Client: My target is an HPr domain-containing protein from Eubacteriales: MQEYRIKLNNTGEVREFVRAAERCPFDIDVYYNHIFVDGKSILGMMGLDLGQTLNVRCNGSDEAFEAFLREFPERRGNVA

The starting binder is an antibody Fv: VH: EVTLKESGPALVKPTQTLTLTCTFSGFSLSEGVLFVGWIRQPPGKALEWLANIWWYDYKNYNPSLKNRLTISKDTSKNQVVLTMTNMDPVDTATYYCARGTPDGIAVWGQGTMVTVSS VL: DIQMTQSPSSLSASVGDRVTITCLASEDISKHLAWYQQKPGKAPKLLIYAASSLHSGVPSRFSGSGSGTDYTLTISSLQPEDFATYYCQQYDELQLTFGGGTKVEIK

The two are predicted to dock like this:
Amino acid sequence: MQEYRIKLNNTGEVREFVRAAERCPFDIDVYYNHIFVDGKSILGMMGLDLGQTLNVRCNGSDEAFEAFLREFPERRGNVA
Amino acid sequence: EVTLKESGPALVKPTQTLTLTCTFSGFSLSEGVLFVGWIRQPPGKALEWLANIWWYDYKNYNPSLKNRLTISKDTSKNQVVLTMTNMDPVDTATYYCARGTPDGIAVWGQGTMVTVSS
Amino acid sequence: DIQMTQSPSSLSASVGDRVTITCLASEDISKHLAWYQQKPGKAPKLLIYAASSLHSGVPSRFSGSGSGTDYTLTISSLQPEDFATYYCQQYDELQLTFGGGTKVEIK
């Protein structure tokens, strides 16, 4: 079981995340603070506060998904 | 048991502002990833989504109506309020509030009919 | 804005018939589609979410299928209580949209 910390900057990135997660045969949990959502649920994911760094818990392993997650590092946001 | 009930005026004159209140029980918007939304239906016509509000006060609106809509919540009263400005006879419809879950819009109020006429 | 085109707009069928209703999205919605049943004078009732997942308490004669832009609701053996209007609804984006509805009449 691996966990990743990512940041999704807009709803388009949320859609891409959900589409990638839906291809996985295992559960993917996304959480911050006390908020947990199914990473395969577009409504759950769209409702997240996008200002937050998200924790992604994979209950399995998929090389394509793990490579996809590395495209959304938690520090992609604010640049002065 | 989860319930939602719409309240507001049955008749509104053109140009007036409509205010609708959704009072719900059996759940709280302070509990995770839930939203309450508003959907309307003109007589004999299709359903049209208006707005949603999430537990942490995140809001989203139908883009074609966003300049006329305001949604807010009072978590302590289990209420969500929709305000729609500049009403017109084409806005005559049944207005529903409903609870959204990650799996869709599962629980709906009974609806309230709003007629816009002189 | 994702537009949903639903067909047919109405149909008539006999009890026991297999009924198929289609919904076409203007772009790929990745199975983020729900189906609702609405009887006259009542609020809509959720039947199916995620294109094919049956909502709790919904009879197994209802099924959903499809992917990409093309989606289908099937009633395998129409019952008298299935007289209603059916709506599809996409939730692939925050701007939710419904199809125009399909009125099912039972003879």
């Amino acid at each position: 079981m691996q966990e990743y910390r990512i940041k999704l900057n807009n709803t388009g990135e949320v859609r891409e995340f959900v589409r990638a997660a839906e291809r996985c045969p295992f559960d993917i949990d996304v959480y911050y603070n006390h908020i947990f959502v199914d990473g395969k649920s577009i409504l759950g994911m769209m409702g997240l506060d996008l200002g937050q760094t998200l924790n992604v818990r994979c209950n399995g392993s998929d090389e394509a998904f793990e490579a996809f997650l590395r495209e959304f590092p938690e520090r992609r946001g604010n640049v002065a | 048991e989860v319930t939602l009930k719409e309240s507001g005026p049955a008749l509104v004159k053109p140009t007036q502002t409509l205010t609708l209140t959704c009072t719900f029980s059996g759940f709280s918007l302070s509990e995770g990833v839930l939203f309450v939304g508003w959907i309307r239906q003109p007589p004999g016509k299709a359903l049209e989504w208006l707005a949603n509000i999430w537990w942490y006060d995140y809001k989203n609106y139908n883009p074609s109506l966003k300049n006329r809509l305001t949604i807010s919540k009072d978590t302590s009263k289990n209420q969500v309020v929709l305000t729609m400005t500049n009403m017109d006879p084409v806005d005559t419809a049944t207005y529903y509030c409903a609870r959204g879950t990650p799996d869709g819009i599962a629980v709906w109020g009974q609806g309230t009919m709003v007629t816009v006429s002189s | 804005d994702i537009q949903m085109t639903q067909s047919p707009s109405s149909l008539s069928a006999s009890v026991g018939d297999r009924v198929t209703i289609t919904c076409l999205a203007s772009e790929d919605i990745s199975k983020h589609l729900a189906w609702y049943q609405q009887k006259p004078g009542k609020a809509p009732k959720l039947l199916i979410y995620a294109a094919s997942s049956l909502h709790s308490g919904v009879p197994s004669r209802f099924s959903g299928s499809g992917s990409g832009t093309d989606y289908t609701l099937t009633i395998s053996s129409l019952q008298p209580e299935d007289f209603a209007t059916y709506y599809c609804q996409q939730y692939d984006e925050l701007q939710l949209t419904f199809g125009g509805g399909t009125k099912v009449e039972i003879k």

How does it sit on the target?

Consultant: All structures and binding effects here are computed, and none has been checked by experiment. Numbering runs sequentially along each chain.

The heavy chain covers a mostly nonpolar patch. Its Val33 rests on target Val37 and Gly44, Trp54 on target Gly47, and Trp55 on target Ile35, while heavy Tyr56 hydrogen-bonds to the backbone of target Leu48. Light Tyr91 lies against target Ile42 and Leu43. The light chain also meets a charged area: its Glu27 pairs with target Arg15, Asp92 with target Arg15 and Arg19, and its Ser30 and His32 hydrogen-bond to target Glu22.

Client: What does the first step, heavy Y58F in CDR-H2, do?

Consultant: It scores level with the baseline and is not kept. Either ring only grazes target Met46, so the hydroxyl seems to matter little in this setting.

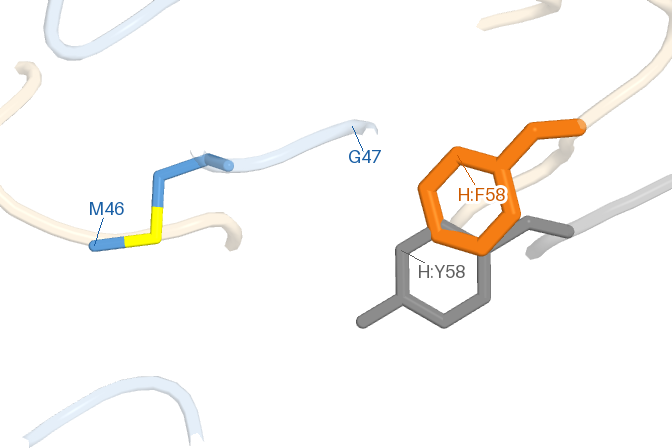
Heavy Y58F is shown near target Met46 and Gly47, with the old side chain gray, the new one orange and target residues blue. In every panel, a dashed line is a polar contact in that particular model; only those that persist from model to model count as bonds in the text.

Client: And heavy G104A, in CDR-H3?

Consultant: That is expected to reduce affinity. Alanine, like glycine, hardly reaches target Leu43. Some contacts form elsewhere, but heavy Asp103 approaches the like-charged target Asp38, and heavy Trp54 and Tyr56 lose hold of target Gly47 and Leu48, respectively. The cost is probably indirect.

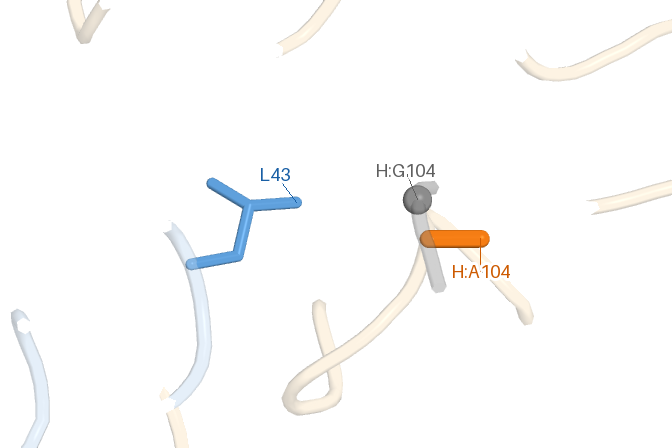
Heavy G104A is shown beside target Leu43.

Client: What about heavy P102L, in the same loop?

Consultant: It scores below the baseline. Proline sits against target Gly44 and hydrogen-bonds through its backbone to target Ser41. Leucine loses that bond and merely brushes the surface, suggesting that the rigid ring holds the loop in position.

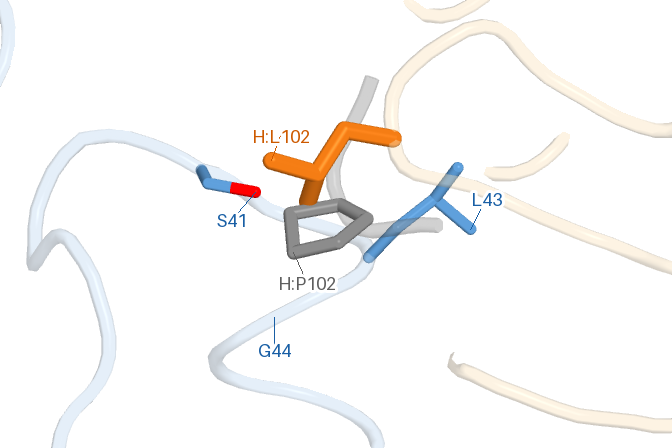
Heavy P102L appears with target Ser41, Leu43 and Gly44.

Client: How does heavy V33L, in CDR-H1, fare?

Consultant: It is expected to enhance affinity and becomes the baseline. Leucine keeps target Val37 and trades Gly44 for Ile35 and Gly47. Its longer nonpolar side chain plausibly spans this patch better, outweighing a lost hydrogen bond between the light Asp92 backbone and target Arg15.

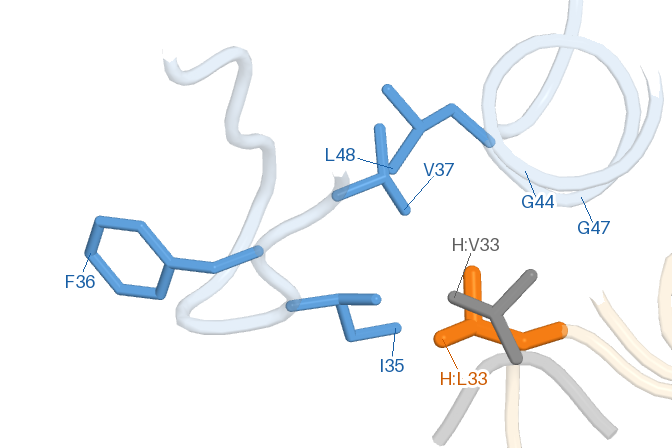
Heavy V33L is drawn with target Ile35, Val37, Gly44 and Gly47.

Client: And heavy W54F, in CDR-H2?

Consultant: It scores below the new baseline. Both rings lie against target Met46 and Gly47, but heavy Tyr56 loses target Leu50 and heavy Tyr58 loses target Met46. The larger indole may help position its neighbors.

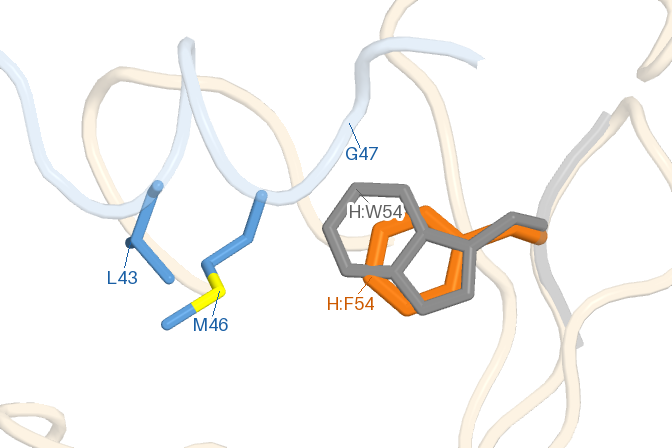
Heavy W54F is shown with target Leu43, Met46 and Gly47.

Client: What does heavy Y58F do on this baseline?

Consultant: Here it is expected to reduce affinity. The tyrosine now lies against target Thr11, Met46 and Leu50, whereas phenylalanine only skims Thr11. The same change can apparently cost more once the residue is engaged in the interface.

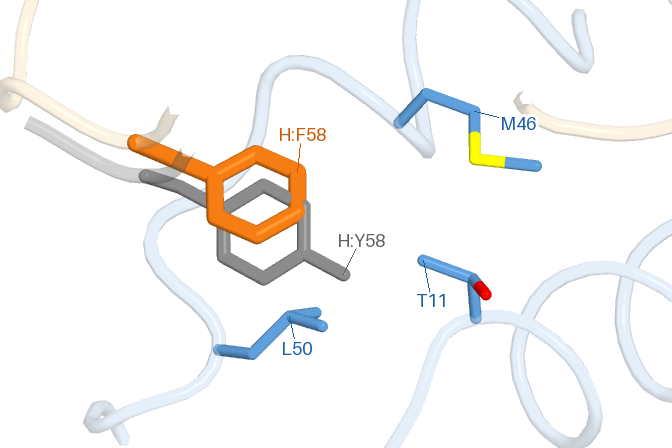
Heavy Y58F appears with target Thr11, Met46 and Leu50.

Client: What about heavy Y56M, also in CDR-H2?

Consultant: That scores below the baseline. Tyrosine hydrogen-bonds to the backbone of target Met46 and Leu48 and rests against Leu48, Asp49 and Leu50. Methionine, with neither ring nor hydroxyl, retains only the Asp49 contact.

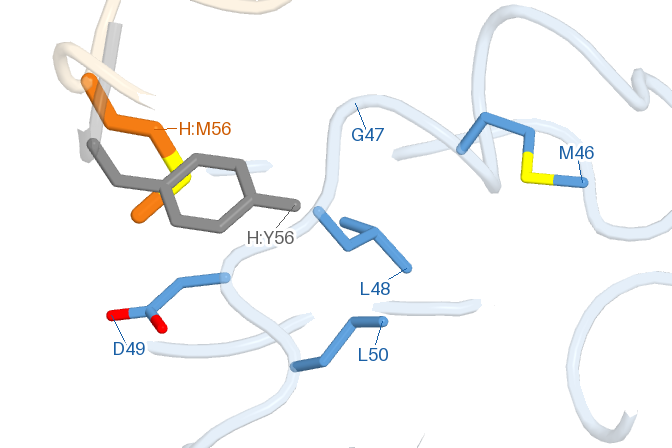
Heavy Y56M is drawn beside target Met46 through Leu50.

Client: And heavy Y56G?

Consultant: It is expected to reduce affinity sharply. Glycine makes no lasting contact, and heavy Leu33 also loses target Ile35 and Gly47. Removing the side chain and freeing the backbone probably loosens the surrounding interface.

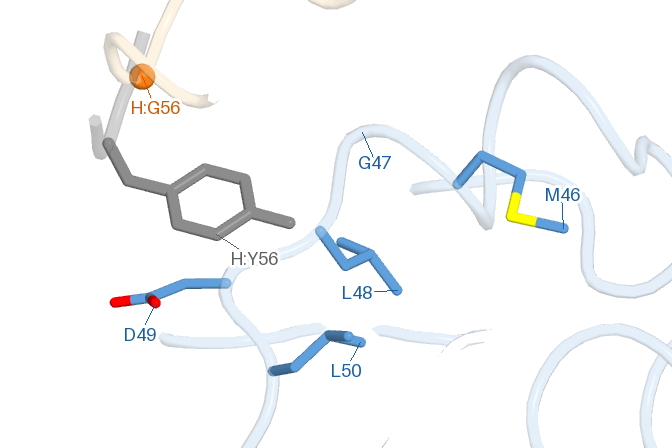
Heavy Y56G is shown with target Met46 through Leu50.

Client: How does heavy W54Y compare?

Consultant: It scores below the baseline. Tyrosine keeps target Gly47 but gives up Met46, and heavy Tyr56 loses its bond to that methionine's backbone. As with phenylalanine, a single ring seems an incomplete substitute for indole.

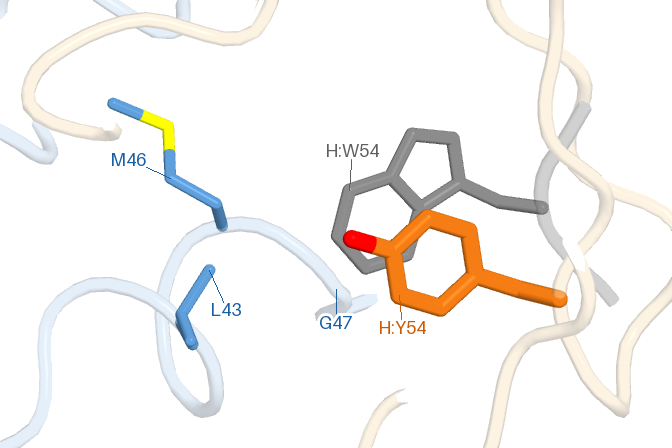
Heavy W54Y appears beside target Leu43, Met46 and Gly47.

Client: What happens with heavy Y56W?

Consultant: It is expected to reduce affinity. Tryptophan still covers target Leu48 and Asp49, but its hydrogen bond goes to the backbone of Gly47 instead of Met46 and Leu48. The placement of tyrosine's hydroxyl likely matters more than aromatic bulk.

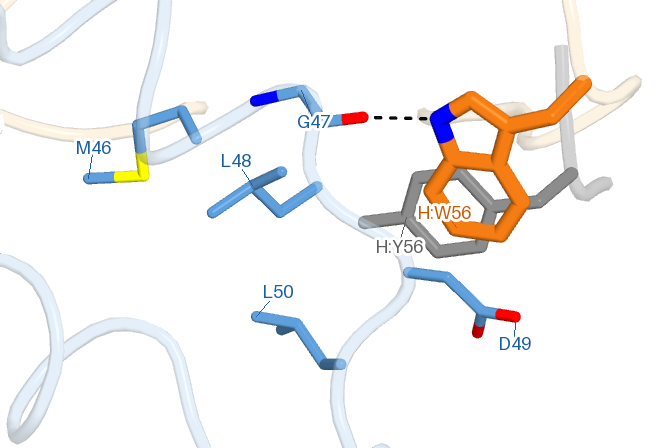
Heavy Y56W is drawn with target Met46 through Leu50.

Client: And light S30K, in CDR-L1?

Consultant: This step scores below the baseline. Serine touches target Arg19 and hydrogen-bonds to Glu22. Lysine might seem a natural partner for that glutamate, yet it lies against it without a salt bridge. The binder also shifts, separating heavy Trp55 from target Ile35 and heavy Tyr56 from target Leu48 and Asp49, which may account for the loss.

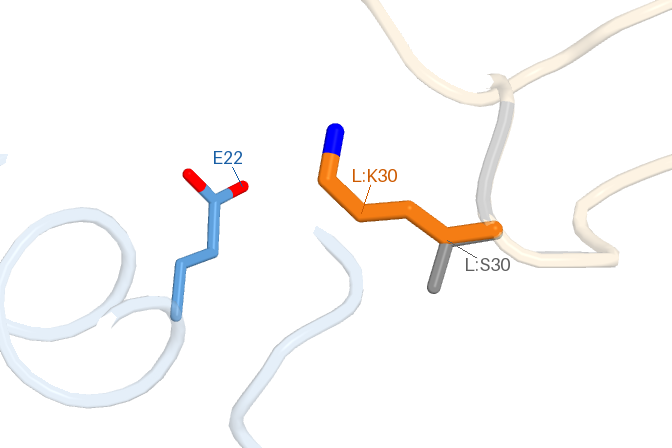
Light S30K is shown near target Glu22, with the old binder overlaid on the new pose.

Client: What does heavy F35W, in CDR-H1, do?

Consultant: It scores far below the baseline. Phenylalanine sits against target Leu43, while tryptophan scarcely meets it. The larger ring may fit poorly, though the contacts don't explain so large a drop.

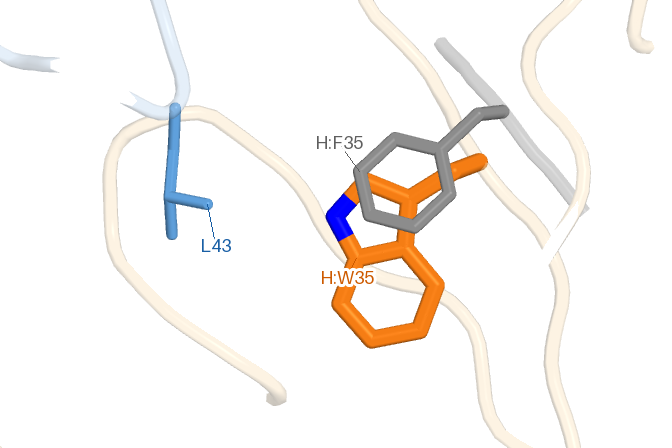
Heavy F35W appears beside target Leu43.

Client: And heavy G32P, in the same loop?

Consultant: That is expected to enhance affinity, and it joins heavy V33L in the baseline. Glycine only grazes target Ile35, whereas proline settles against it. Added nonpolar surface and a stiffer loop could both help, even though heavy Phe35, Tyr56 and Tyr58 lose contact with target Leu43, Leu50 and Met46, respectively.

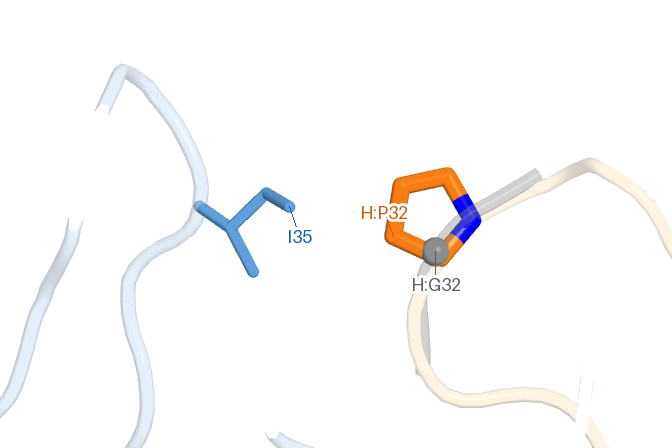
Heavy G32P is drawn with target Ile35.

Client: How about heavy Y56N?

Consultant: It scores below this baseline. Asparagine can donate hydrogen bonds but seems too short to reproduce tyrosine's, and it only brushes target Met46 and Leu48. The binder moves, gaining some CDR-H1 contacts while light Glu27 loses its salt bridge to target Arg15.

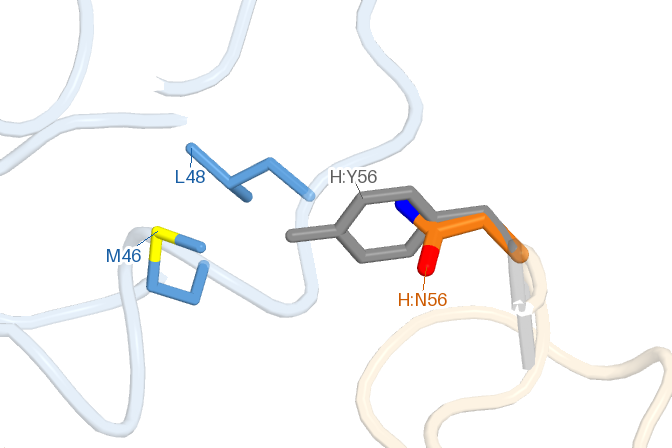
Heavy Y56N is shown with target Met46 and Leu48, with the old binder overlaid on the new pose.

Client: What about light H32V, in CDR-L1?

Consultant: It is expected to reduce affinity greatly. Histidine hydrogen-bonds to target Glu22 and leans on Ile42. Valine makes only glancing contact with target Glu22 and Lys40. A short, nonpolar side chain probably suits these charged neighbors poorly.

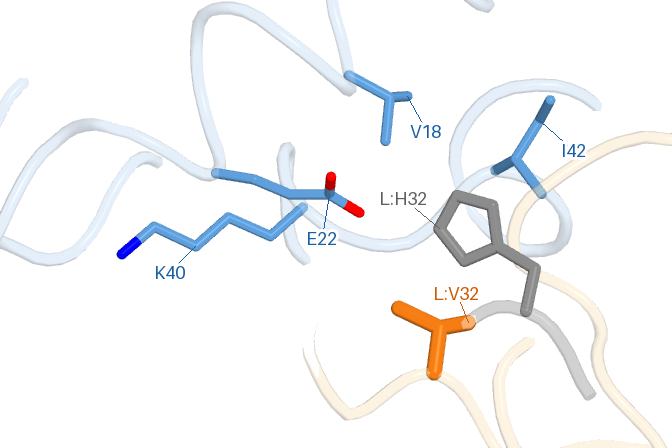
Light H32V appears with target Val18, Glu22, Lys40 and Ile42.

Client: And heavy W54Q?

Consultant: That scores below the baseline. Glutamine hardly meets target Met46 and Gly47, which tryptophan covers, and heavy Tyr56 loses its bond to the Met46 backbone. Glycine leaves the target's backbone exposed, plausibly favoring a broad, flat ring over a flexible polar chain.

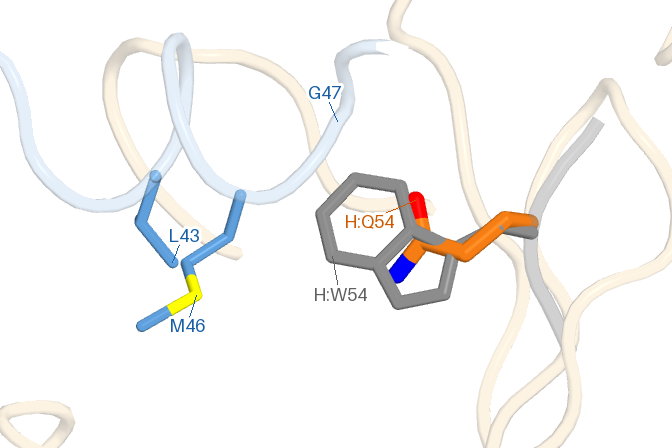
Heavy W54Q is drawn beside target Leu43, Met46 and Gly47.

Client: What does light D92R, in CDR-L3, do?

Consultant: It scores above the baseline and is kept. Aspartate forms salt bridges with target Arg15 and Arg19, while arginine pairs with target Glu22 instead, and the binder repositions. Heavy Leu33 gains a backbone-to-backbone hydrogen bond with target Gly47, and heavy Phe35 and Trp54 meet target Leu43. In exchange, heavy Leu33 leaves target Val37, heavy Trp55 leaves target Ile35, and heavy Tyr56 loses its bond to target Leu48. The benefit may come from the whole rearrangement as well as the new charge pair.

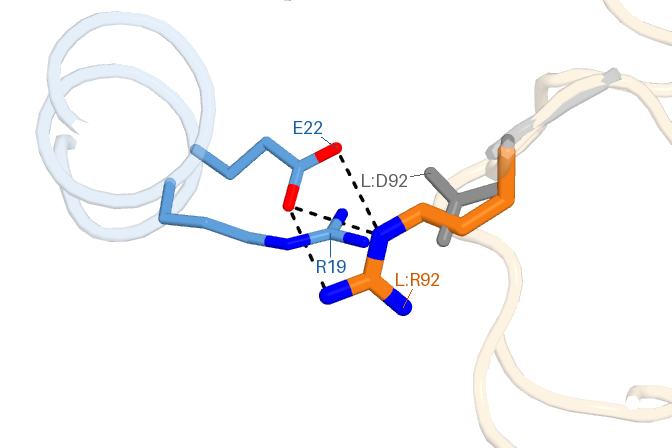
Light D92R is shown with target Arg19 and Glu22, with the old binder overlaid on the new pose.

Client: Which design comes out best overall?

Consultant: The one carrying heavy G32P, heavy V33L and light D92R: VH: EVTLKESGPALVKPTQTLTLTCTFSGFSLSEPLLFVGWIRQPPGKALEWLANIWWYDYKNYNPSLKNRLTISKDTSKNQVVLTMTNMDPVDTATYYCARGTPDGIAVWGQGTMVTVSS VL: DIQMTQSPSSLSASVGDRVTITCLASEDISKHLAWYQQKPGKAPKLLIYAASSLHSGVPSRFSGSGSGTDYTLTISSLQPEDFATYYCQQYRELQLTFGGGTKVEIK

It scores far above the start, with moderate confidence in its predicted interface.

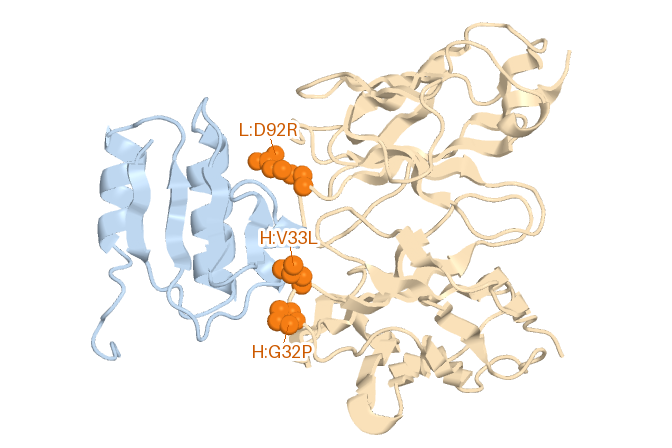
The whole final complex is shown with the target pale blue, the binder pale orange and side chains that differ from the start as orange spheres.

Client: So what does this target want from a binder?

Consultant: The predictions favor closely fitted nonpolar cover of target Ile35 and the stretch from Leu43 to Leu48. On the heavy chain, that means proline at 32, leucine at 33, phenylalanine at 35 and tryptophan's broad ring at 54. They also favor heavy Tyr56 for bonding to the target backbone, and heavy Tyr58, which ends up against target Thr11 and Met46 and hydrogen-bonded to Arg15.

On the light chain, they favor Arg92 opposite target Glu22, serine over lysine at 30, and the polar ring of His32, which in the final pose bonds to the backbone of target Lys40.

They argue against replacing heavy Pro102 with leucine or heavy Gly104 with alanine, and against treating aromatic rings as interchangeable. The largest predicted penalties come from stripping the side chain from heavy Tyr56, enlarging heavy Phe35 to tryptophan and exchanging light His32 for valine.